# Fitting a minibinder to a charged surface of aegerolysin

This site on aegerolysin poses a problem of mixed chemistry: acidic and basic side chains lie beside nonpolar ones, across strands and loops. A binder has to accommodate all of them while competing with water.

Target sequence: MASSLQFHCIINNRCDVPLKVKETYHRSGRWYPEEVSQPKDVPAKQVIKAFASSGRIASSSGTEGYVIYQLGNEPNAWIKIYWDVPWLTNSNNKFKIETSHENIIVQTDGFIGTGSVENILLKVIDLRD

Starting minibinder, 63 residues: QEGLSAEELEADLAETKREFDEDDARAEAAGPDGDEVRLYTPEEQVRTIALFERAIARRKARQ

Predicted structure:
């Protein structure tokens, strides 16, 4: 049963290499909808709905976790996407990007910071020489 | 070369600056919890703009 607490991530990969799923984690919540929203690799120069996550009504929990994408076949080039859409509606949502290199840029659009649903569009740009 | 033209990078930088302004506004609206909802520190904002500007300059020099 889908919760109203949801995080949705569209990724626009501006790189010449695919973004490959390296690691996933949920502190709480689950992929949503289960059969179509598990994290997907993002092909070079493509925009896709990469993943979505939902809280769980049965356990009165929101959704919190992360996904790490590696740039192509470079294990030391990665981005980490962290989210928290908490159960308590008066608590702020959290969203954070971490990258392995300052020239790997992740532009974020759509973060609200409050409410039950976040719809995030990420643009990943590799400015390295 | 590289995947994005100078013009494409200029557009991406403009979007990034708008997002930095929205991040500042979100932090202000959250009051005492503002740092918890920030996506970027002011230092990160300045650094990111500089990285874009250098990359744009490199693309223009090659055109």
């Amino acid at each position: 049963m889908a919760s109203s607490l949801q995080f949705h991530c569209i990724i626009n990969n501006r790189c010449d290499v695919p973004l490959k799923v390296k690691e996933t984690y949920h502190r709480s919540g689950r992929w949503y909808p289960e059969e179509v929203s598990q994290p997907k690799d993002v092909p070079a120069k493509q925009v896709i709905k990469a993943f979505a996550s939902s809280g769980r009504i049965a356990s009165s929990s929101g959704t919190e976790g992360y996904v790490i994408y590696q740039l192509g076949n470079e294990p030391n080039a990665w981005i980490k996407i962290y989210w928290d859409v908490p159960w308590l509606t008066n608590s702020n949502n959290k969203f954070k990007i971490e990258t392995s290199h300052e020239n790997i840029i992740v532009q974020t659009d759509g973060f609200i910071g409050t409410g039950s649903v976040e719809n995030i569009l990420l643009k990943v740009i590799d400015l390295r020489d | 070369q590289e995947g994005l033209s100078a013009e494409e990078l200029e557009a991406d930088l403009a979007e990034t600056k708008r997002e930095f302004d929205e991040d500042d506004a979100r932090a202000e609206a959250a009051g005492p919890d503002g740092d918890e909802v920030r996506l970027y520190t002011p230092e990160e904002q300045v650094r990111t703009i500089a990285l874009f500007e250098r990359a744009i300059a490199r693309r223009k020099a090659r055109q």

At the start, the binder's first helix pairs Asp12 and Glu15 with target Lys123. Its second helix sets Phe52 against target Ile105, Ile125 and Leu127, and the loop between the helices reaches target Thr108. All structures and binding effects here are computed rather than measured, reflecting how a predictive model judges the interface. Each variant is compared with the best design so far, the incumbent.

## Leucine 39 to lysine

The predicted effect of this loop substitution is positive. Leucine rests against target Phe95, Thr108 and Phe111, whereas lysine forms a salt bridge with target Asp109. The binder also shifts, pairing its Glu8 and Glu19 with target Lys45 and Lys123 while its Asp12 leaves Lys123. The benefit may therefore come from the whole rearrangement. Lys39 is carried forward.

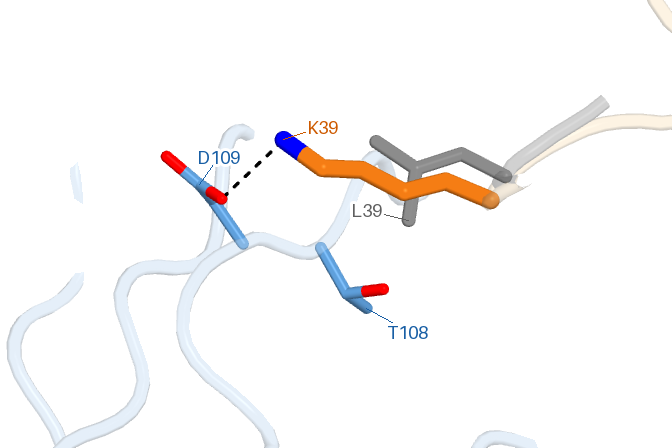
Leucine 39 (gray) to lysine (orange) beside target Thr108 and Asp109 (blue), with the old binder overlaid on the new pose. The close-ups each come from a single predicted structure, whose polar contacts are dashed; the text goes by what most predictions agree on, which may be fewer bonds.

## Leucine 9 to phenylalanine

Phenylalanine here is expected to hurt greatly. Leu9, in the first helix, only grazes target Leu127, and the variant cannot be placed reliably on the target. The ring may be too bulky, but no contacts are available to confirm that.

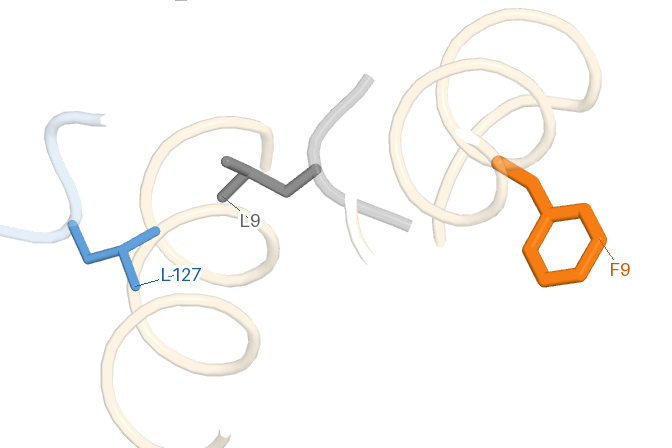
Leucine 9 to phenylalanine near target Leu127, with the variant overlaid on the earlier pose.

## Leucine 51 to valine

This second-helix substitution is predicted to be neutral. Leucine skims target Glu102, Asn103, Ile105 and Leu127, and the smaller valine settles against the last three as the binder shifts. Contacts gained and lost elsewhere may cancel out. Leu51 stays.

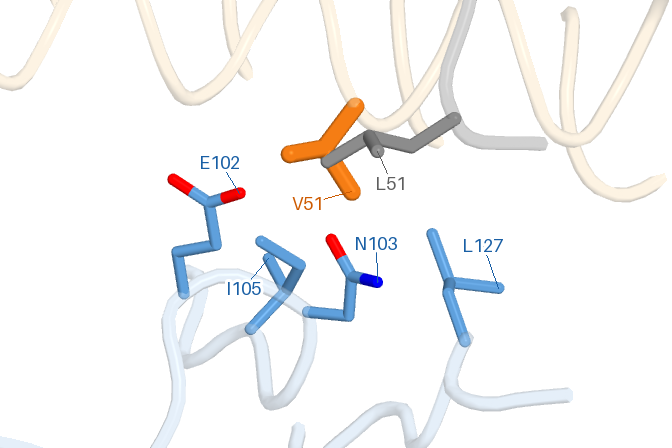
Leucine 51 to valine beside target Glu102, Asn103, Ile105 and Leu127.

## Glutamine 1 to serine

Serine at the binder's amino terminus is expected to help. Glutamine lies against target Val17, while serine hydrogen-bonds to target Asp16. A small hydrogen-bond donor plausibly suits this acidic spot, and Ser1 joins the incumbent.

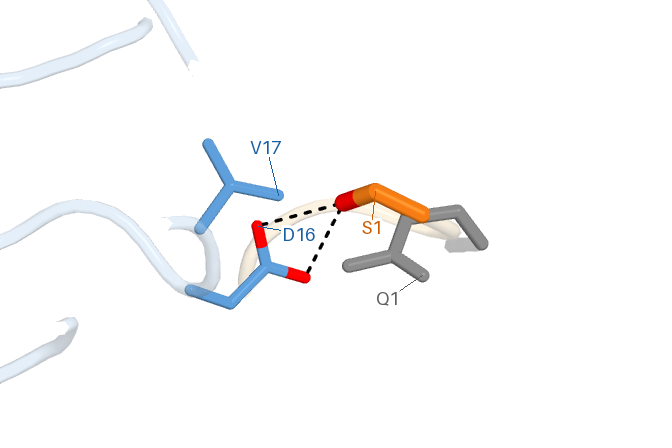
Glutamine 1 to serine beside target Asp16 and Val17.

## Threonine 48 to asparagine

Predicted binding hardly changes. Threonine in the second helix brushes target Gln107, and asparagine brushes target Ile105 instead. Neither engages firmly, and although binder Leu9 gains contact with target Leu127, the incumbent stands.

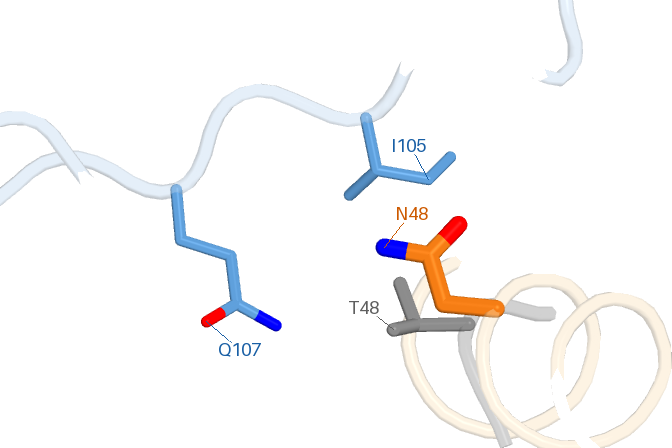
Threonine 48 to asparagine near target Ile105 and Gln107.

## Phenylalanine 52 to glutamate

The predicted effect is strongly negative. In the incumbent, this second-helix ring covers target Ile125 and Leu127, but glutamate retains only Leu127. The likely cost is lost nonpolar packing, together with placing a water-loving charge against hydrocarbon.

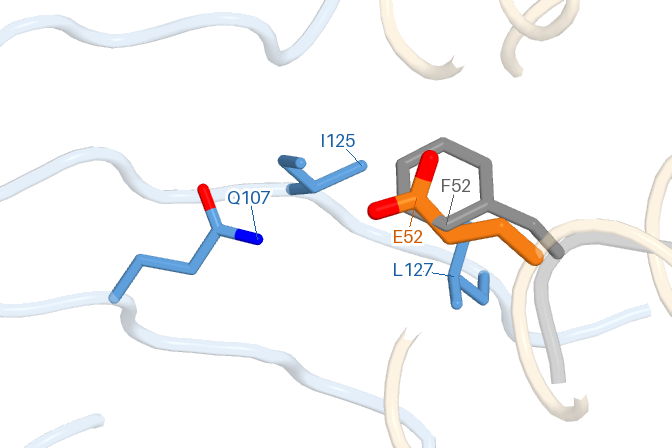
Phenylalanine 52 to glutamate beside target Gln107, Ile125 and Leu127.

## Arginine 59 to glutamate

Reversing this charge late in the second helix is expected to hurt. Arginine hydrogen-bonds to the backbone of target Arg128, while glutamate, whose side chain cannot donate such a bond, finds no lasting partner. Among other rearrangements, binder Lys39 loses its salt bridge to target Asp109, which may add to the cost.

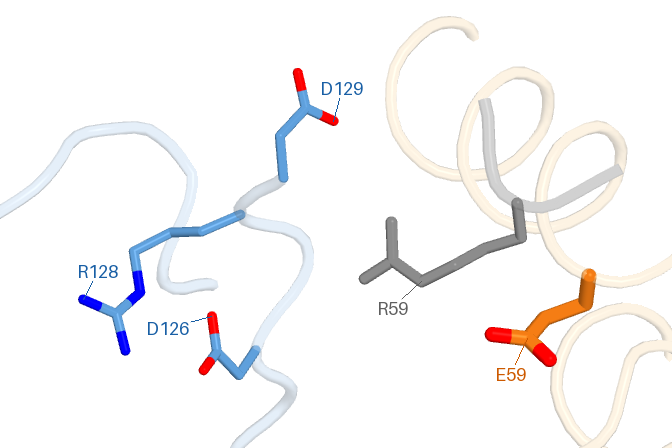
Arginine 59 to glutamate near target Asp126, Arg128 and Asp129.

## Aspartate 12 to asparagine

Removing this first-helix charge has a positive predicted effect. Aspartate's salt bridge with target Arg14 becomes a hydrogen bond from asparagine. Meanwhile, binder Glu15 gains salt bridges to target Arg14 and Lys123, and binder Arg58 bonds to the backbone of target Leu127. A neutral amide may hold Arg14 while freeing it to pair with Glu15. Asn12 is carried forward.

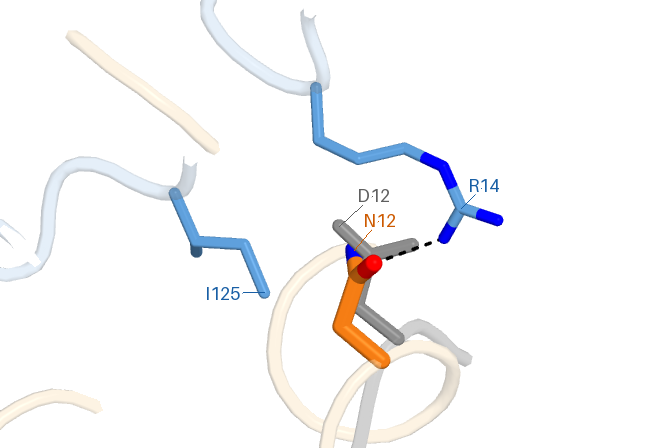
Aspartate 12 to asparagine beside target Arg14 and Ile125.

## Glutamate 2 to methionine

This substitution is expected neither to help nor to hurt. Both residues make only glancing contact with target Asp16 from the binder's opening loop. A salt bridge appears between binder Arg62 and target Asp129 without evident benefit, and Glu2 stays.

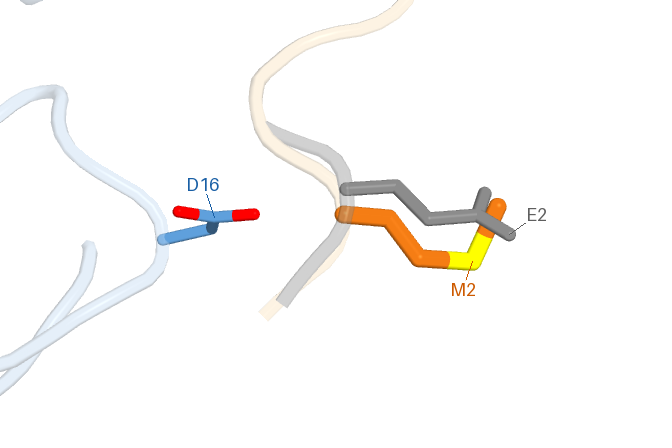
Glutamate 2 to methionine near target Asp16.

## Arginine 47 to lysine

The predicted effect is negligible. Arginine in the second helix forms a salt bridge with target Glu102, which the shorter lysine scarcely reaches. That bridge seems to contribute little by itself. The incumbent keeps Arg47.

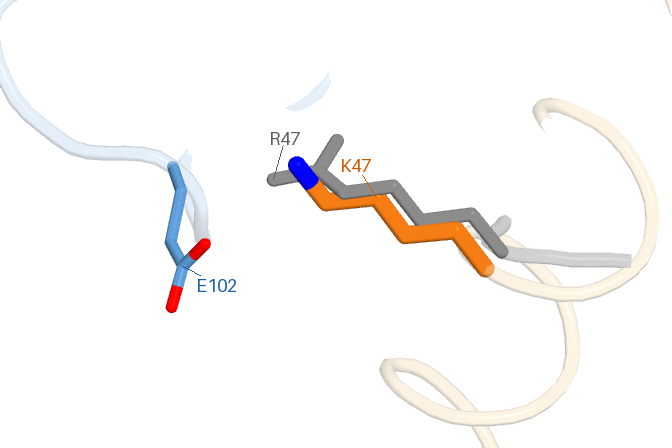
Arginine 47 to lysine near target Glu102.

## Arginine 58 to glutamate

This second-helix charge reversal leaves predicted binding about the same. Arginine pairs with target Asp129 and bonds to the backbone of target Leu127, whereas glutamate puts a like charge near Asp129. Neighbours appear to compensate: binder Arg59 takes over the backbone bond, and binder Arg62 the salt bridge. Arg58 is retained.

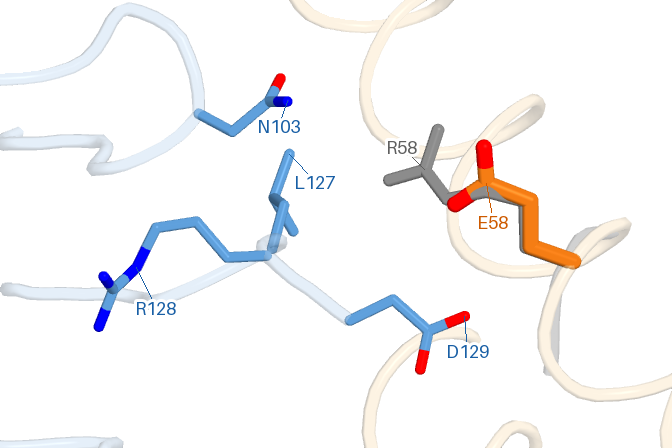
Arginine 58 to glutamate near target Asn103, Leu127, Arg128 and Asp129.

## Glutamate 15 to glutamine

Neutralizing this first-helix residue is expected to hurt severely. Glutamate bridges target Arg14 and Lys123, while the similarly sized glutamine merely grazes Lys123. Links from binder Asn12 to target Arg14 and binder Arg47 to target Glu102 also vanish, suggesting that the charge supports a wider network.

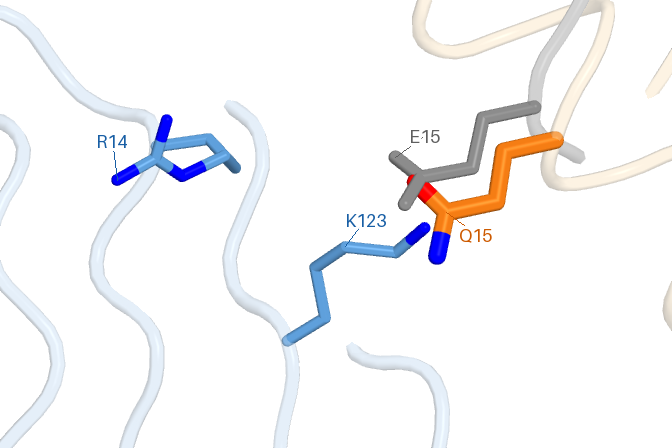
Glutamate 15 to glutamine beside target Arg14 and Lys123.

## Phenylalanine 52 to lysine

Lysine has a large negative predicted effect. With the ring over target Ile125 and Leu127 gone, no dependable binding arrangement emerges. Both charges fare badly here, which points to a need for nonpolar packing.

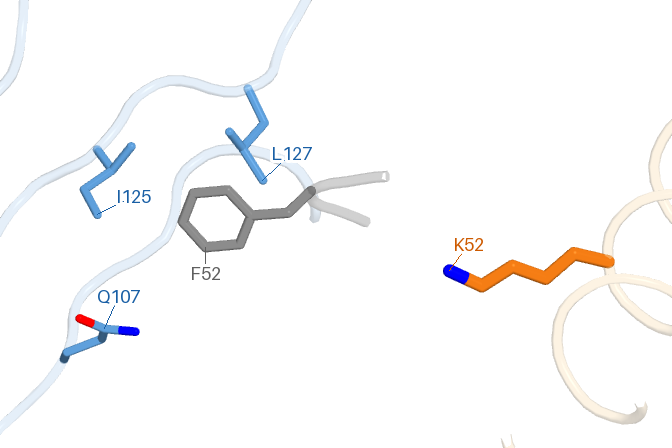
Phenylalanine 52 to lysine near target Gln107, Ile125 and Leu127, with the variant overlaid on the earlier pose.

## Glutamate 8 to glycine

The predicted effect is negative. Glutamate forms a salt bridge with target Lys45, while glycine makes no persistent contact, and binder Lys39 also loses its packing against target Asp109. Beyond removing a charge pair, flexible glycine may loosen the first helix.

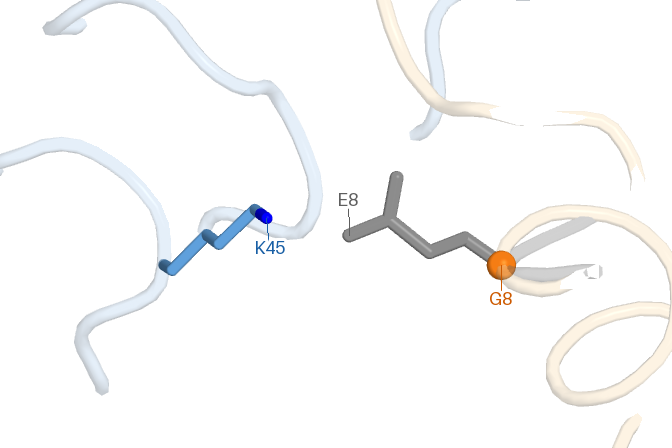
Glutamate 8 to glycine near target Lys45.

## Alanine 55 to tyrosine

Enlarging this second-helix residue is expected to hurt. Alanine sits against target Leu127. Tyrosine keeps that contact and adds packing and a hydrogen bond to target Asn103. Other contacts form too, but binder Arg47 loses target Glu102 and binder Arg58 loses its bond to the Leu127 backbone. Accommodating the ring may cost more than it brings.

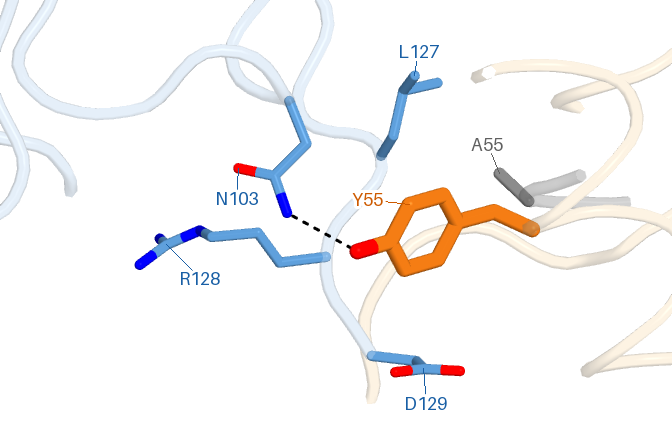
Alanine 55 to tyrosine near target Asn103, Leu127, Arg128 and Asp129.

## Asparagine 12 to methionine

For methionine at this first-helix position, the predicted effect is negative. It exchanges asparagine's hydrogen bond to target Arg14 for packing against Arg14 and Ile125. Binder Thr16, Tyr40 and Arg47 also lose polar links to the target. Of the three residues seen here, the neutral amide seems to support the surrounding network best.

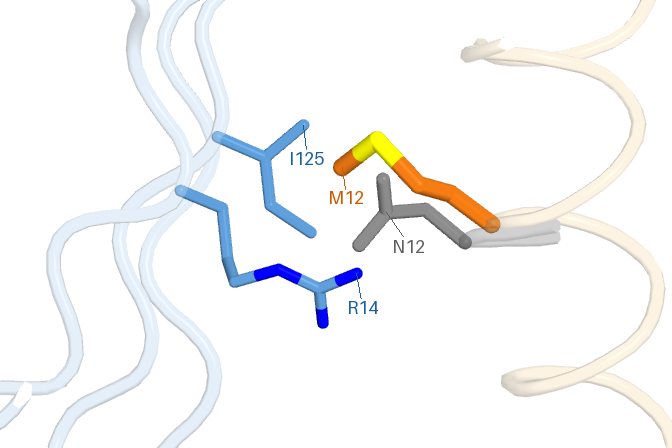
Asparagine 12 to methionine beside target Arg14 and Ile125.

## Glutamate 15 to aspartate

Shortening this acid is expected to hurt. Aspartate loses the salt bridges to target Arg14 and Lys123 and only brushes the latter, while binder Tyr40 and Arg58 lose bonds to the target backbone. The penalty is smaller than glutamine's, suggesting that charge retains some value but that reach matters too.

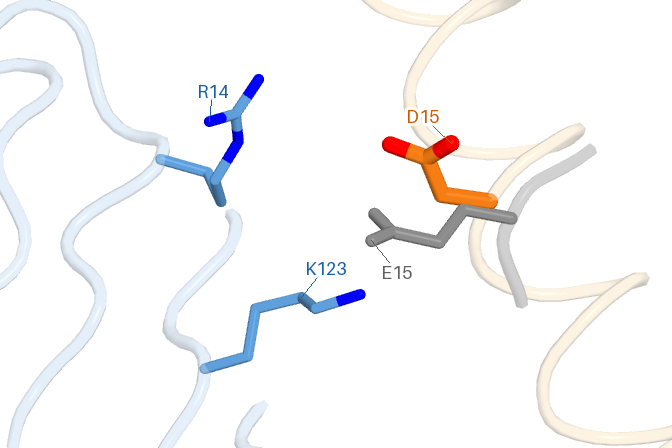
Glutamate 15 to aspartate beside target Arg14 and Lys123.

## The resulting design

The best design combines leucine 39 to lysine, glutamine 1 to serine and aspartate 12 to asparagine. Its predicted binding is far better than the starting design's, and its interface is modelled with confidence.

Final sequence: SEGLSAEELEANLAETKREFDEDDARAEAAGPDGDEVRKYTPEEQVRTIALFERAIARRKARQ

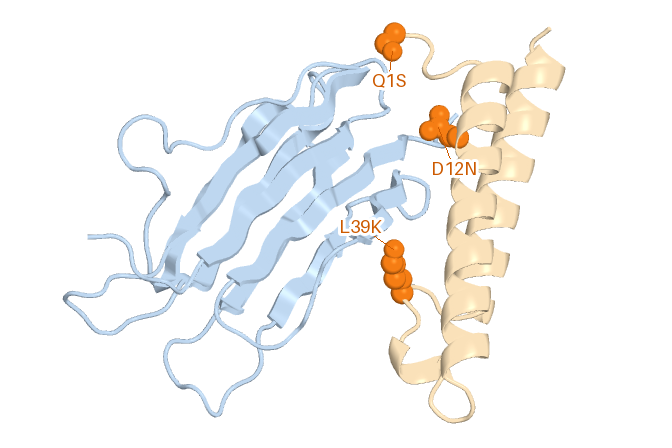
The final complex, with the target pale blue, the binder pale orange and the substituted side chains as orange spheres.

## What this target wants from a binder

The predictions favor a nonpolar anchor surrounded by well-placed polar groups. The clearest requirements are binder Phe52, covering target Ile125 and Leu127, and binder Glu15, with the charge and length to reach target Arg14 and Lys123.

Around these, they favor a neutral amide at binder position 12 for target Arg14, an acid at 8 for target Lys45, lysine at 39 for target Asp109, serine at 1 for target Asp16, and arginine at 59 for the backbone of target Arg128. Binder positions 2, 47, 48, 51 and 58 tolerate the one substitution tried at each.

The predictions disfavor a charge at binder position 52, a neutral or shorter residue at 15, aromatic bulk at 9 or 55, glycine at 8, methionine at 12 and an acid at 59.